Reshaping a nanobody against MntR

The starting design is a 112-residue nanobody that sits against a mostly helical patch of MntR, a bacterial transcriptional regulator. The structures and outcomes described here all come from computation, and none has been measured in a lab.

Target: MRIQHSKEDYLEAILILSEKNPRVRSVDVAEFLSYSKPSISRAITLLQEDGFIELDVNKHILLTKEGKKIASKVYEKHTFFREMLEQAGVDKDTAAADACRIEHAISNKSFDKLKAAYNKNHTAPGGK

Starting nanobody: EVQLVESGGGLVQAGGSLRLSCVASGIDSDIYIMAWYRQPPGNERDWVATIRNFGTDYADSVKGRFTVSRDNAKNTLYLQMNSLEPEDTATYYCWDFFENIWGQGTLVTVSS

In silico complex, binder last:
């Protein structure tokens, strides 16, 4: 895997953790991504400077409106590609790793068009 | 203004079923991330299930017994709870990720 510490990976992780726990701290993100604390600390600083996260008085990480938009889109791309690869017969671990590579490589415009074309020819079940 | 209102709680015998509803007003988007949480008496609020426009996820303790779904036309989130156990007794809350708001909760009591 060539992309280890992209801003998108951090934002996606924060979103996933936030769905289950409203009190997300940097240590939780470090554990989730299996990254070192110095790497997480630097990423948190950069994401805050970019306006994608804020820290509350208790050092909990909160996605801003812009951060939520980016994180949600990346997570959608990941899920779409992972499920597509699994449906094609790719094992779960390989599908997840390859989805991670693809989700960062494809533009939002191309992804939206690809998704629309795929759904026209397939049924993606909530039923799945 | 965004508001979430849960309903459908009540008393049910172990092994029974209930369906909870969460009506969302002021949310008008094809992109959503919403969740059910529950707070057992005297305990902290625990995550139960999440539904997104692109998938669902469940806590291990409810997987296979609970199903989350959404009726987009009614802006309503559902939690179908089957094979209920006394440990499922809790106040159940609906949560919206984007607005970071909670409903007032609906009480579910499962008797043995």
């Amino acid at each position: 895997m060539r992309i280890q510490h992209s801003k998108e990976d951090y934002l996606e992780a924060i979103l996933i953790l936030s769905e289950k726990n409203p009190r997300v701290r940097s240590v939780d993100v470090a554990e989730f991504l299996s990254y070192s604390k110095p790497s997480i600390s630097r990423a948190i600083t950069l994401l805050q400077e970019d306006g994608f996260i804020e820290l509350d008085v208790n050092k909990h990480i909160l996605l801003t409106k812009e951060g939520k938009k980016i994180a949600s889109k990346v997570y959608e791309k990941h899920t779409f590609f992972r499920e597509m690869l699994e449906q094609a017969g790719v094992d779960k671990d390989t599908a997840a790793a390859d989805a991670c590579r693809i989700e960062h490589a494809i533009s939002n415009k191309s992804f939206d068009k690809l998704k629309a074309a795929y759904n026209k020819n397939h049924t993606a079940p909530g039923g799945k | 203004e965004v508001q979430l209102v849960e309903s459908g709680g009540g008393l049910v015998q172990a092994g029974g079923s209930l369906r909870l509803s969460c009506v969302a007003s002021g949310i008008d988007s094809d992109i959503y991330i919403m969740a059910w949480y529950r707070q057992p008496p005297g305990n902290e609020r625990d995550w139960v299930a999440t539904i997104r426009n692109f998938g669902t996820d469940y806590a291990d303790s409810v997987k296979g017994r609970f199903t989350v779904s959404r009726d987009n036309a009614k802006n309503t989130l559902y939690l179908q709870m089957n094979s209920l156990e006394p440990e499922d007794t809790a106040t159940y809350y609906c949560w919206d990720f984007f607005e970071n708001i909670w409903g007032q909760g609906t009480l579910v009591t499962v008797s043995s």

Residues are numbered sequentially along each chain, with no antibody scheme. The binder's Ile33, Arg52 and Trp95 gather around target Glu19, while its Tyr37, Trp47 and Asp57 surround target Lys20. Phe54 in CDR2 lies along a target helix, and Phe97 and Phe98 in CDR3 meet target Lys68. Each candidate carries mutations in the binder and is compared with the parent sequence, the best design so far.

Is F98M predicted to make a better binder? Phe98 in CDR3 rests against target Lys68 and hydrogen-bonds to it through the backbone. Yes, the candidate is predicted to be better, and it becomes the parent sequence. Met98 keeps both interactions, and neighboring Phe97 now reaches target Ser18. A flexible side chain may let the loop settle more comfortably than a rigid ring does.

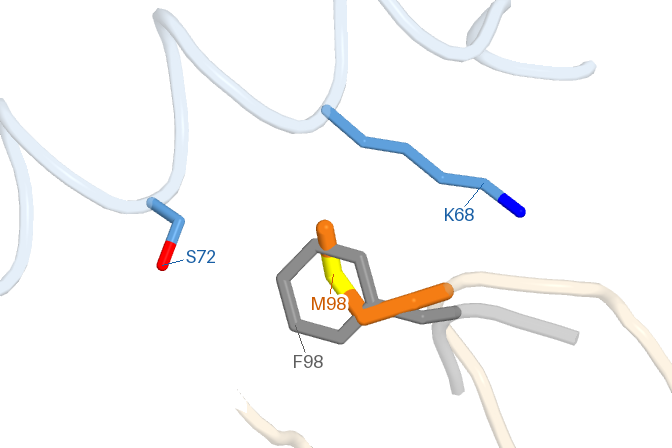
F98M beside target Lys68 and Ser72, with the old side chain gray, the new one orange and target residues blue. The close-ups each come from a single predicted structure, whose polar contacts are dashed; the text goes by what most predictions agree on, which may be fewer bonds.

Do F54W and F97Y together weaken modelled binding? Phe54 lies on target Tyr75, Glu76 and Thr79, while Phe97 touches target Leu15, Ser18 and Lys68. No, predicted binding is stronger, and both are carried forward. Trp54 extends to target Ser72, and Tyr97 adds contact with target Glu19 and a hydrogen bond to Ser18. The larger ring and the added hydroxyl could each contribute.

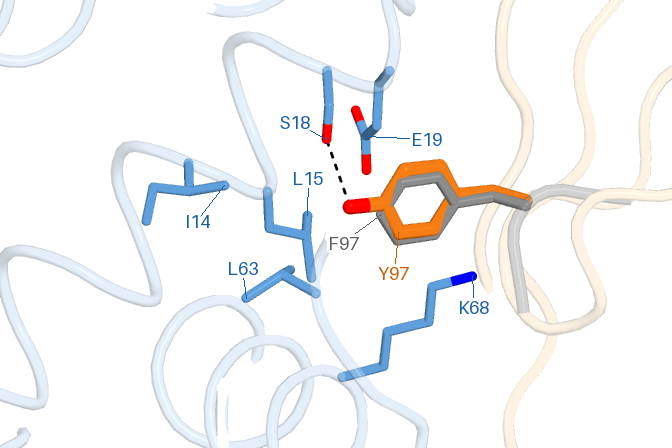
F97Y among target Leu15, Ser18, Glu19 and Lys68.

Would you expect R52T, Y97D and N100G to help? Arg52 in CDR2 forms a salt bridge with target Glu19 and a hydrogen bond with Tyr75. Tyr97 spans target Leu15, Ser18, Glu19 and Lys68, and Asn100 in CDR3 grazes Lys68. No, they are predicted to hinder engagement severely. The candidate has no reliable placement on the target. Losing a charge pair and an aromatic ring is a plausible cause, though the blame cannot be divided.

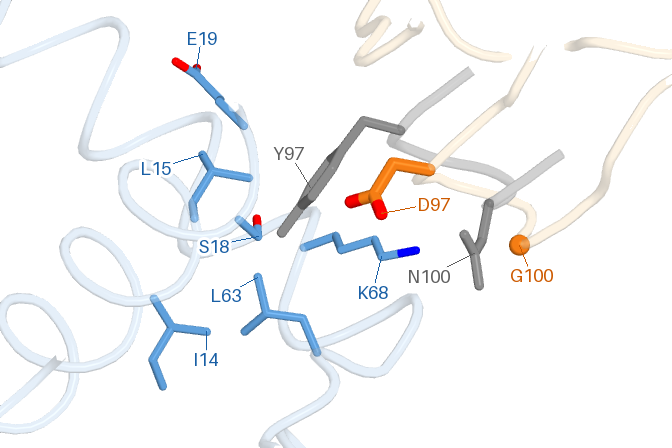
Y97D and N100G, with target Leu15, Ser18, Glu19 and Lys68.

Which is predicted to bind more strongly, T50N or the parent sequence? Thr50 in CDR2 only brushes target Glu19. The parent sequence is predicted to be stronger. Asn50 gains a hydrogen bond to Glu19, so the contacts do not explain the loss. Perhaps the bond fails to repay the cost of stripping water from an amide.

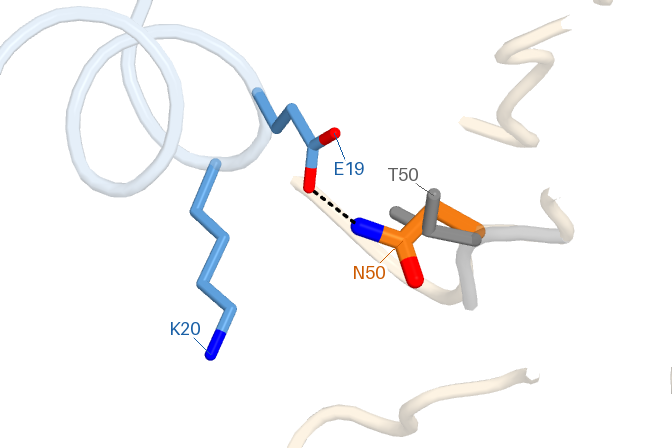
T50N near target Glu19 and Lys20.

Is the I33S candidate expected to be a better binder? Ile33 in CDR1 sits against target Leu15 and Glu19. No, it is predicted to be far poorer. Ser33 hydrogen-bonds to Glu19 but gives up Leu15, and the binder's Arg52 loses its hydrogen bond to target Tyr75. Hydrophobic bulk seems to matter more here than another polar partner for the glutamate.

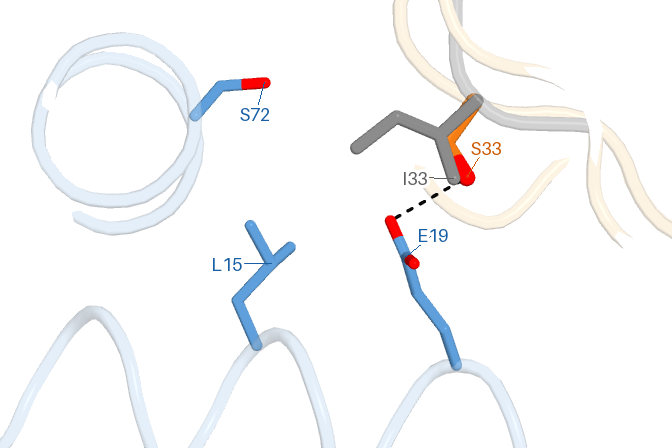
I33S with target Leu15, Glu19 and Ser72.

Are I31K and W54F predicted to make a weaker binder? Ile31 in CDR1 skims target Ser72, and Trp54 covers Ser72, Tyr75, Glu76 and Thr79 on the same helix. Yes, predicted binding is weaker. Lys31 finds no lasting partner, Phe54 falls short of Ser72, and Arg52 loses its hydrogen bond to target Tyr75. Thinner coverage of this helix may be responsible, through either mutation.

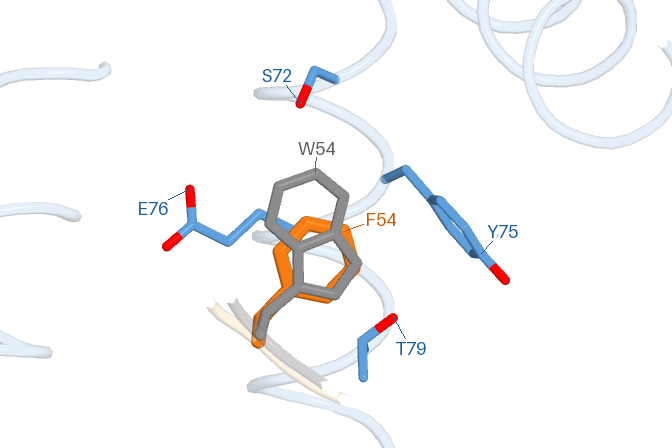
W54F against target Ser72, Tyr75, Glu76 and Thr79.

Would you expect E99D to help the binder engage? Glu99 in CDR3 makes a salt bridge with target Lys65. No, predicted engagement is essentially unaffected, and the parent sequence stays. The shorter Asp99 only grazes target Lys65 and Lys68, and a bridge from the binder's Glu44 to target Arg23 also disappears. These pairs seem to add little, as is common when charges remain exposed to water.

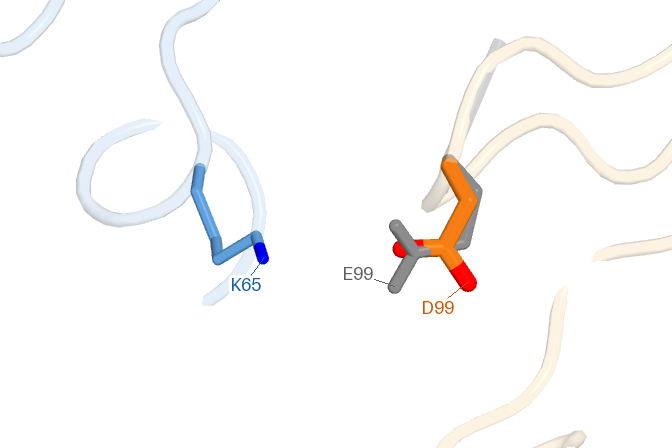
E99D beside target Lys65.

How does a candidate with Y97W, M98F and E99D rank against the parent sequence? Tyr97 hydrogen-bonds to target Ser18, Met98 leans on target Lys68, and Glu99 pairs with target Lys65. The parent sequence is predicted to bind more strongly. Trp97 keeps the Ser18 bond and reaches target Leu63, Phe98 spreads across target Lys65, Lys68 and Lys69, and Asp99 loses its bridge. Since E99D alone is neutral, the bulkier rings are the likelier cause, despite their added contacts.

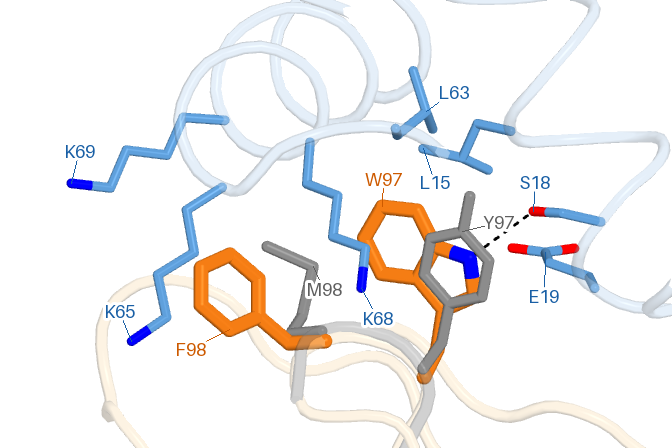
Y97W and M98F with target Leu15, Ser18, Leu63, Lys65, Lys68 and Lys69.

Are W54L and Y97N expected to give a better binder? Trp54 covers the target helix from Ser72 to Thr79, and Tyr97 lies between target Leu15, Ser18, Glu19 and Lys68. No, the candidate is predicted to be much poorer. Its position on MntR becomes uncertain. Both mutations replace a broad ring with something smaller, probably sacrificing too much contact surface between them.

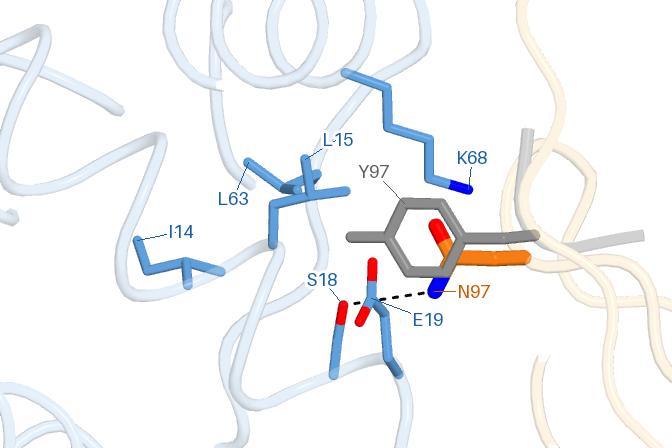
Y97N among target Leu15, Ser18, Glu19 and Lys68.

Is computed binding weaker with D57N and Y97F? Asp57 in CDR2 forms a salt bridge with target Lys20, and Tyr97 hydrogen-bonds to target Ser18. Yes, it is predicted to be far weaker. Neutral Asn57 hardly meets Lys20, while Phe97 keeps much of the packing but loses the Ser18 bond. Earlier parent sequences managed with Phe97, which casts suspicion on the missing charge without isolating it.

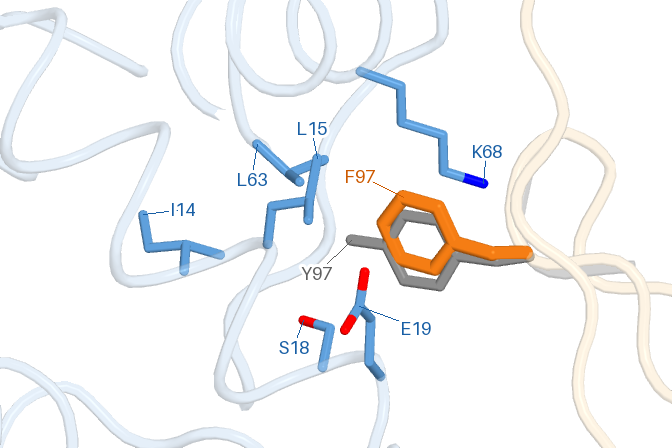
Y97F with target Leu15, Ser18, Leu63 and Lys68.

Would you expect W95I to help engagement? Trp95 in CDR3 lies against target Glu19. No, it is expected to hinder it greatly. Ile95 makes no sustained contact. The binder's Tyr37 also loses its bond to the backbone of target Lys20, Tyr97 leaves target Glu19, and Met98 loses its backbone bond to target Lys68. Such widespread losses suggest that the indole braces its neighbors.

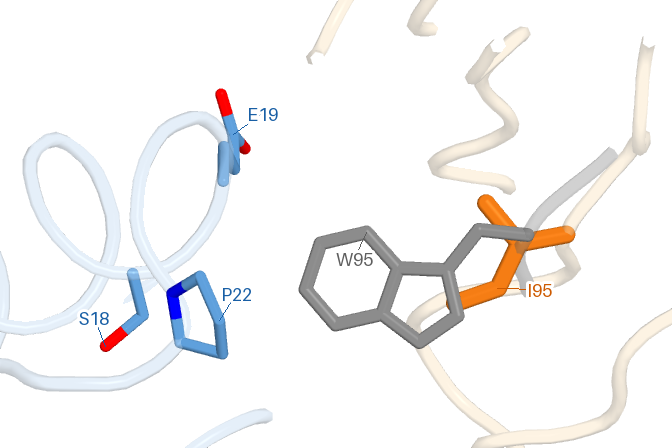
W95I near target Ser18, Glu19 and Pro22.

Which is the stronger predicted binder, D57Q or the parent sequence? Asp57 pairs its negative charge with target Lys20. The parent sequence wins the prediction by a wide margin. Gln57 still touches the lysine but cannot form a salt bridge. Together with the asparagine result, this suggests that a neutral amide is a poor substitute for the carboxylate.

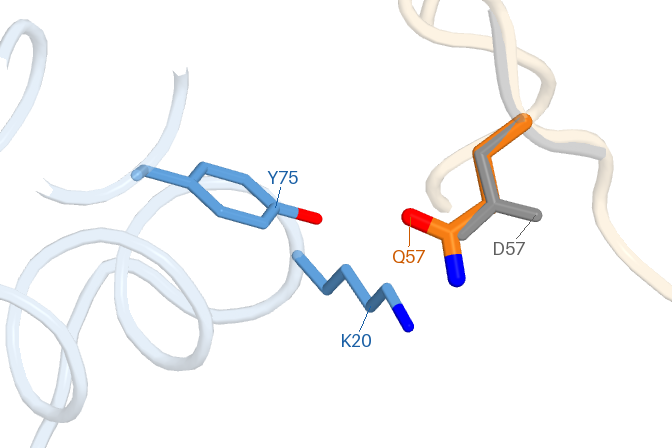
D57Q with target Lys20 and Tyr75.

Is Y97D on its own expected to make a better binder? Tyr97 contacts target Leu15 and Glu19 and hydrogen-bonds to target Ser18 and Lys68. No, it is predicted to be far poorer, with no dependable binding arrangement. Aspartate removes the ring and would put a negative charge near Glu19, and both probably hurt. This mutation could by itself account for the earlier result with R52T and N100G.

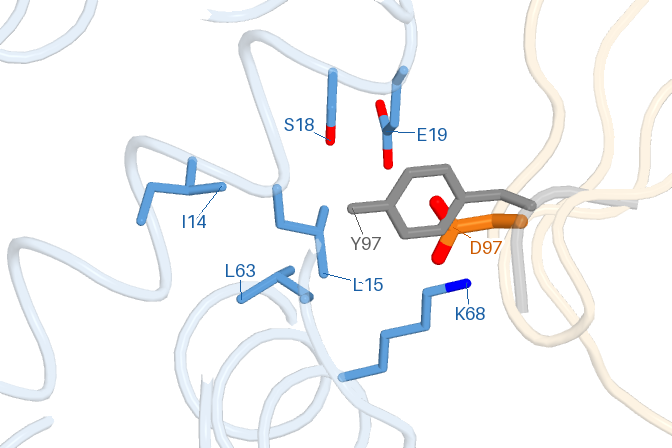
Y97D laid onto the parent sequence's pose, with target Leu15, Ser18, Glu19 and Lys68.

Do M34L, E99D and N100D weaken modelled binding? Met34 in CDR1 has no regular contact with the target, Glu99 bridges to target Lys65, and Asn100 brushes target Lys68. No, predicted binding is stronger, and this candidate becomes the parent sequence. Leu34 and Asp99 make no lasting contact, and Asp100 still only brushes Lys68. Met98 gains target Ser72 but loses its backbone bond to Lys68. The contacts offer no clear explanation. Extra negative charge near the target's lysines might help, as might better packing inside the nanobody.

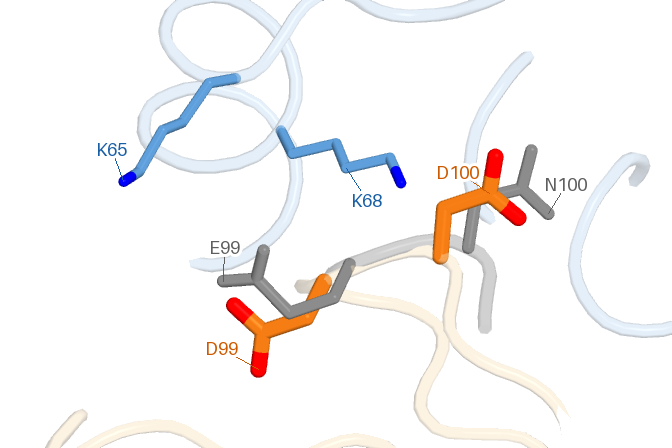
E99D and N100D near target Lys65 and Lys68.

Would you expect R52S, Y97R and M98F to help? Arg52 engages target Glu19 and Tyr75, Tyr97 sits against target Leu15, Ser18, Glu19 and Lys68, and Met98 touches target Lys68 and Ser72. No, they are predicted to hinder engagement badly. No trustworthy pose emerges. Serine cannot supply the salt bridge, and arginine is an unlikely stand-in for a ring beside Lys68, but the effects cannot be separated.

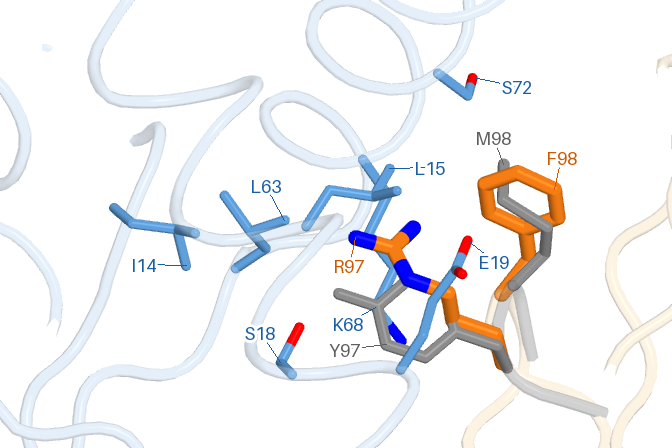
Y97R and M98F laid onto the parent sequence's pose, with target Leu15, Ser18, Glu19, Lys68 and Ser72.

Which is expected to bind more strongly, the parent sequence or a candidate with I31V and I33V? Ile31 now rests on target Ser72, and Ile33 on target Leu15 and Glu19. The parent sequence is predicted to be far stronger. Val31 scarcely reaches Ser72, and Val33 loses Leu15. The binder's Trp54 and Met98 also leave Ser72, and a new bridge from Asp99 to target Lys65 does not compensate. Each valine is only one carbon smaller, so the fit here seems tight.

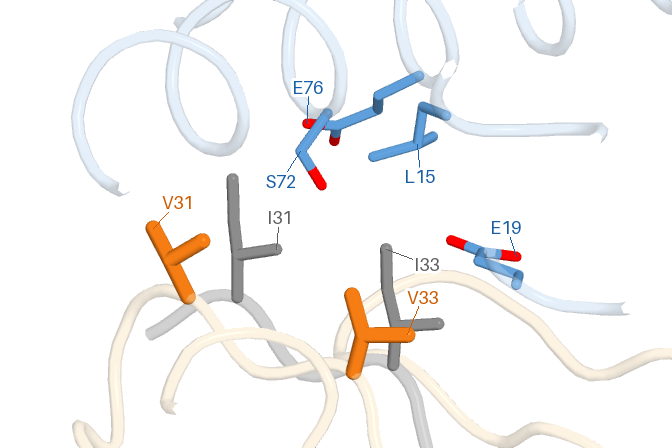
I31V and I33V with target Leu15, Glu19, Ser72 and Glu76.

Is a candidate with W54F and M98F predicted to be a better binder? Trp54 covers target Ser72, Tyr75, Glu76 and Thr79, while Met98 touches target Lys68 and Ser72. No, it is predicted to be much poorer. Phe54 gains a backbone hydrogen bond to the target's terminal Lys128, Phe98 regains the backbone bond to Lys68 and reaches target Lys69, and Asp99 pairs with target Lys65. Neither phenylalanine contacts Ser72, however, which may outweigh those gains.

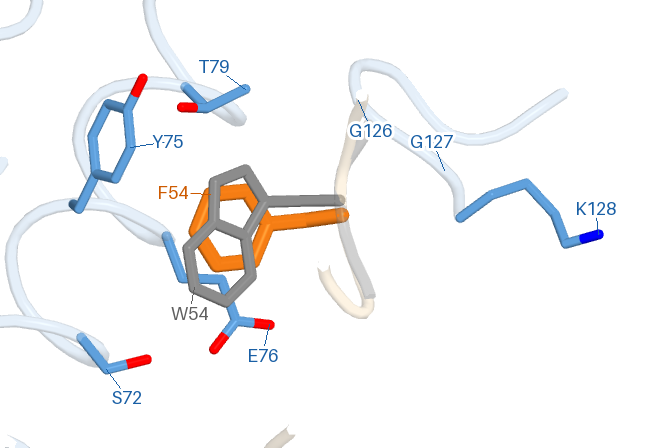
W54F with target Ser72, Tyr75, Glu76, Thr79 and Lys128.

The best design overall carries M34L, F54W, F97Y, F98M, E99D and N100D. It is predicted to bind far better than the start, and its modelled interface is a confident one.

Final nanobody: EVQLVESGGGLVQAGGSLRLSCVASGIDSDIYILAWYRQPPGNERDWVATIRNWGTDYADSVKGRFTVSRDNAKNTLYLQMNSLEPEDTATYYCWDYMDDIWGQGTLVTVSS

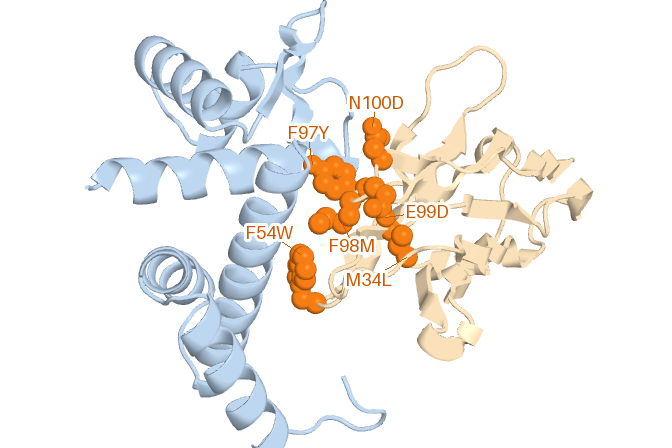
The final complex, with the target pale blue, the binder pale orange and side chains that differ from the start as orange spheres.

Around target Leu15, Glu19 and Lys20, the predictions favor close packing combined with matched charges. The binder's Ile33 and Trp95 supply the bulk, and Asp57 supplies a negative charge for Lys20, each supported by a single mutation. Arg52 pairs with Glu19 and looks worth keeping, although it is only ever changed alongside other residues. Framework Tyr37 and Trp47 also flank Lys20 but are untested.

Toward the target helix running from Lys68 to Thr79, the predictions favor a broad ring at binder position 54, an aromatic at 97, flexible methionine at 98 and isoleucine at 31. Tryptophan at 54 and tyrosine at 97 appear in the best design, though their benefits are never separated. Position 99 accepts either acidic side chain.

The predictions argue against shrinking positions 33 and 95, neutralizing 57, placing small polar residues at 97 and returning to phenylalanine at 98. They also give no reward for the extra hydrogen bonds to target Glu19 from Ser33 or Asn50, so a new polar contact here is no reason to give up a close fit.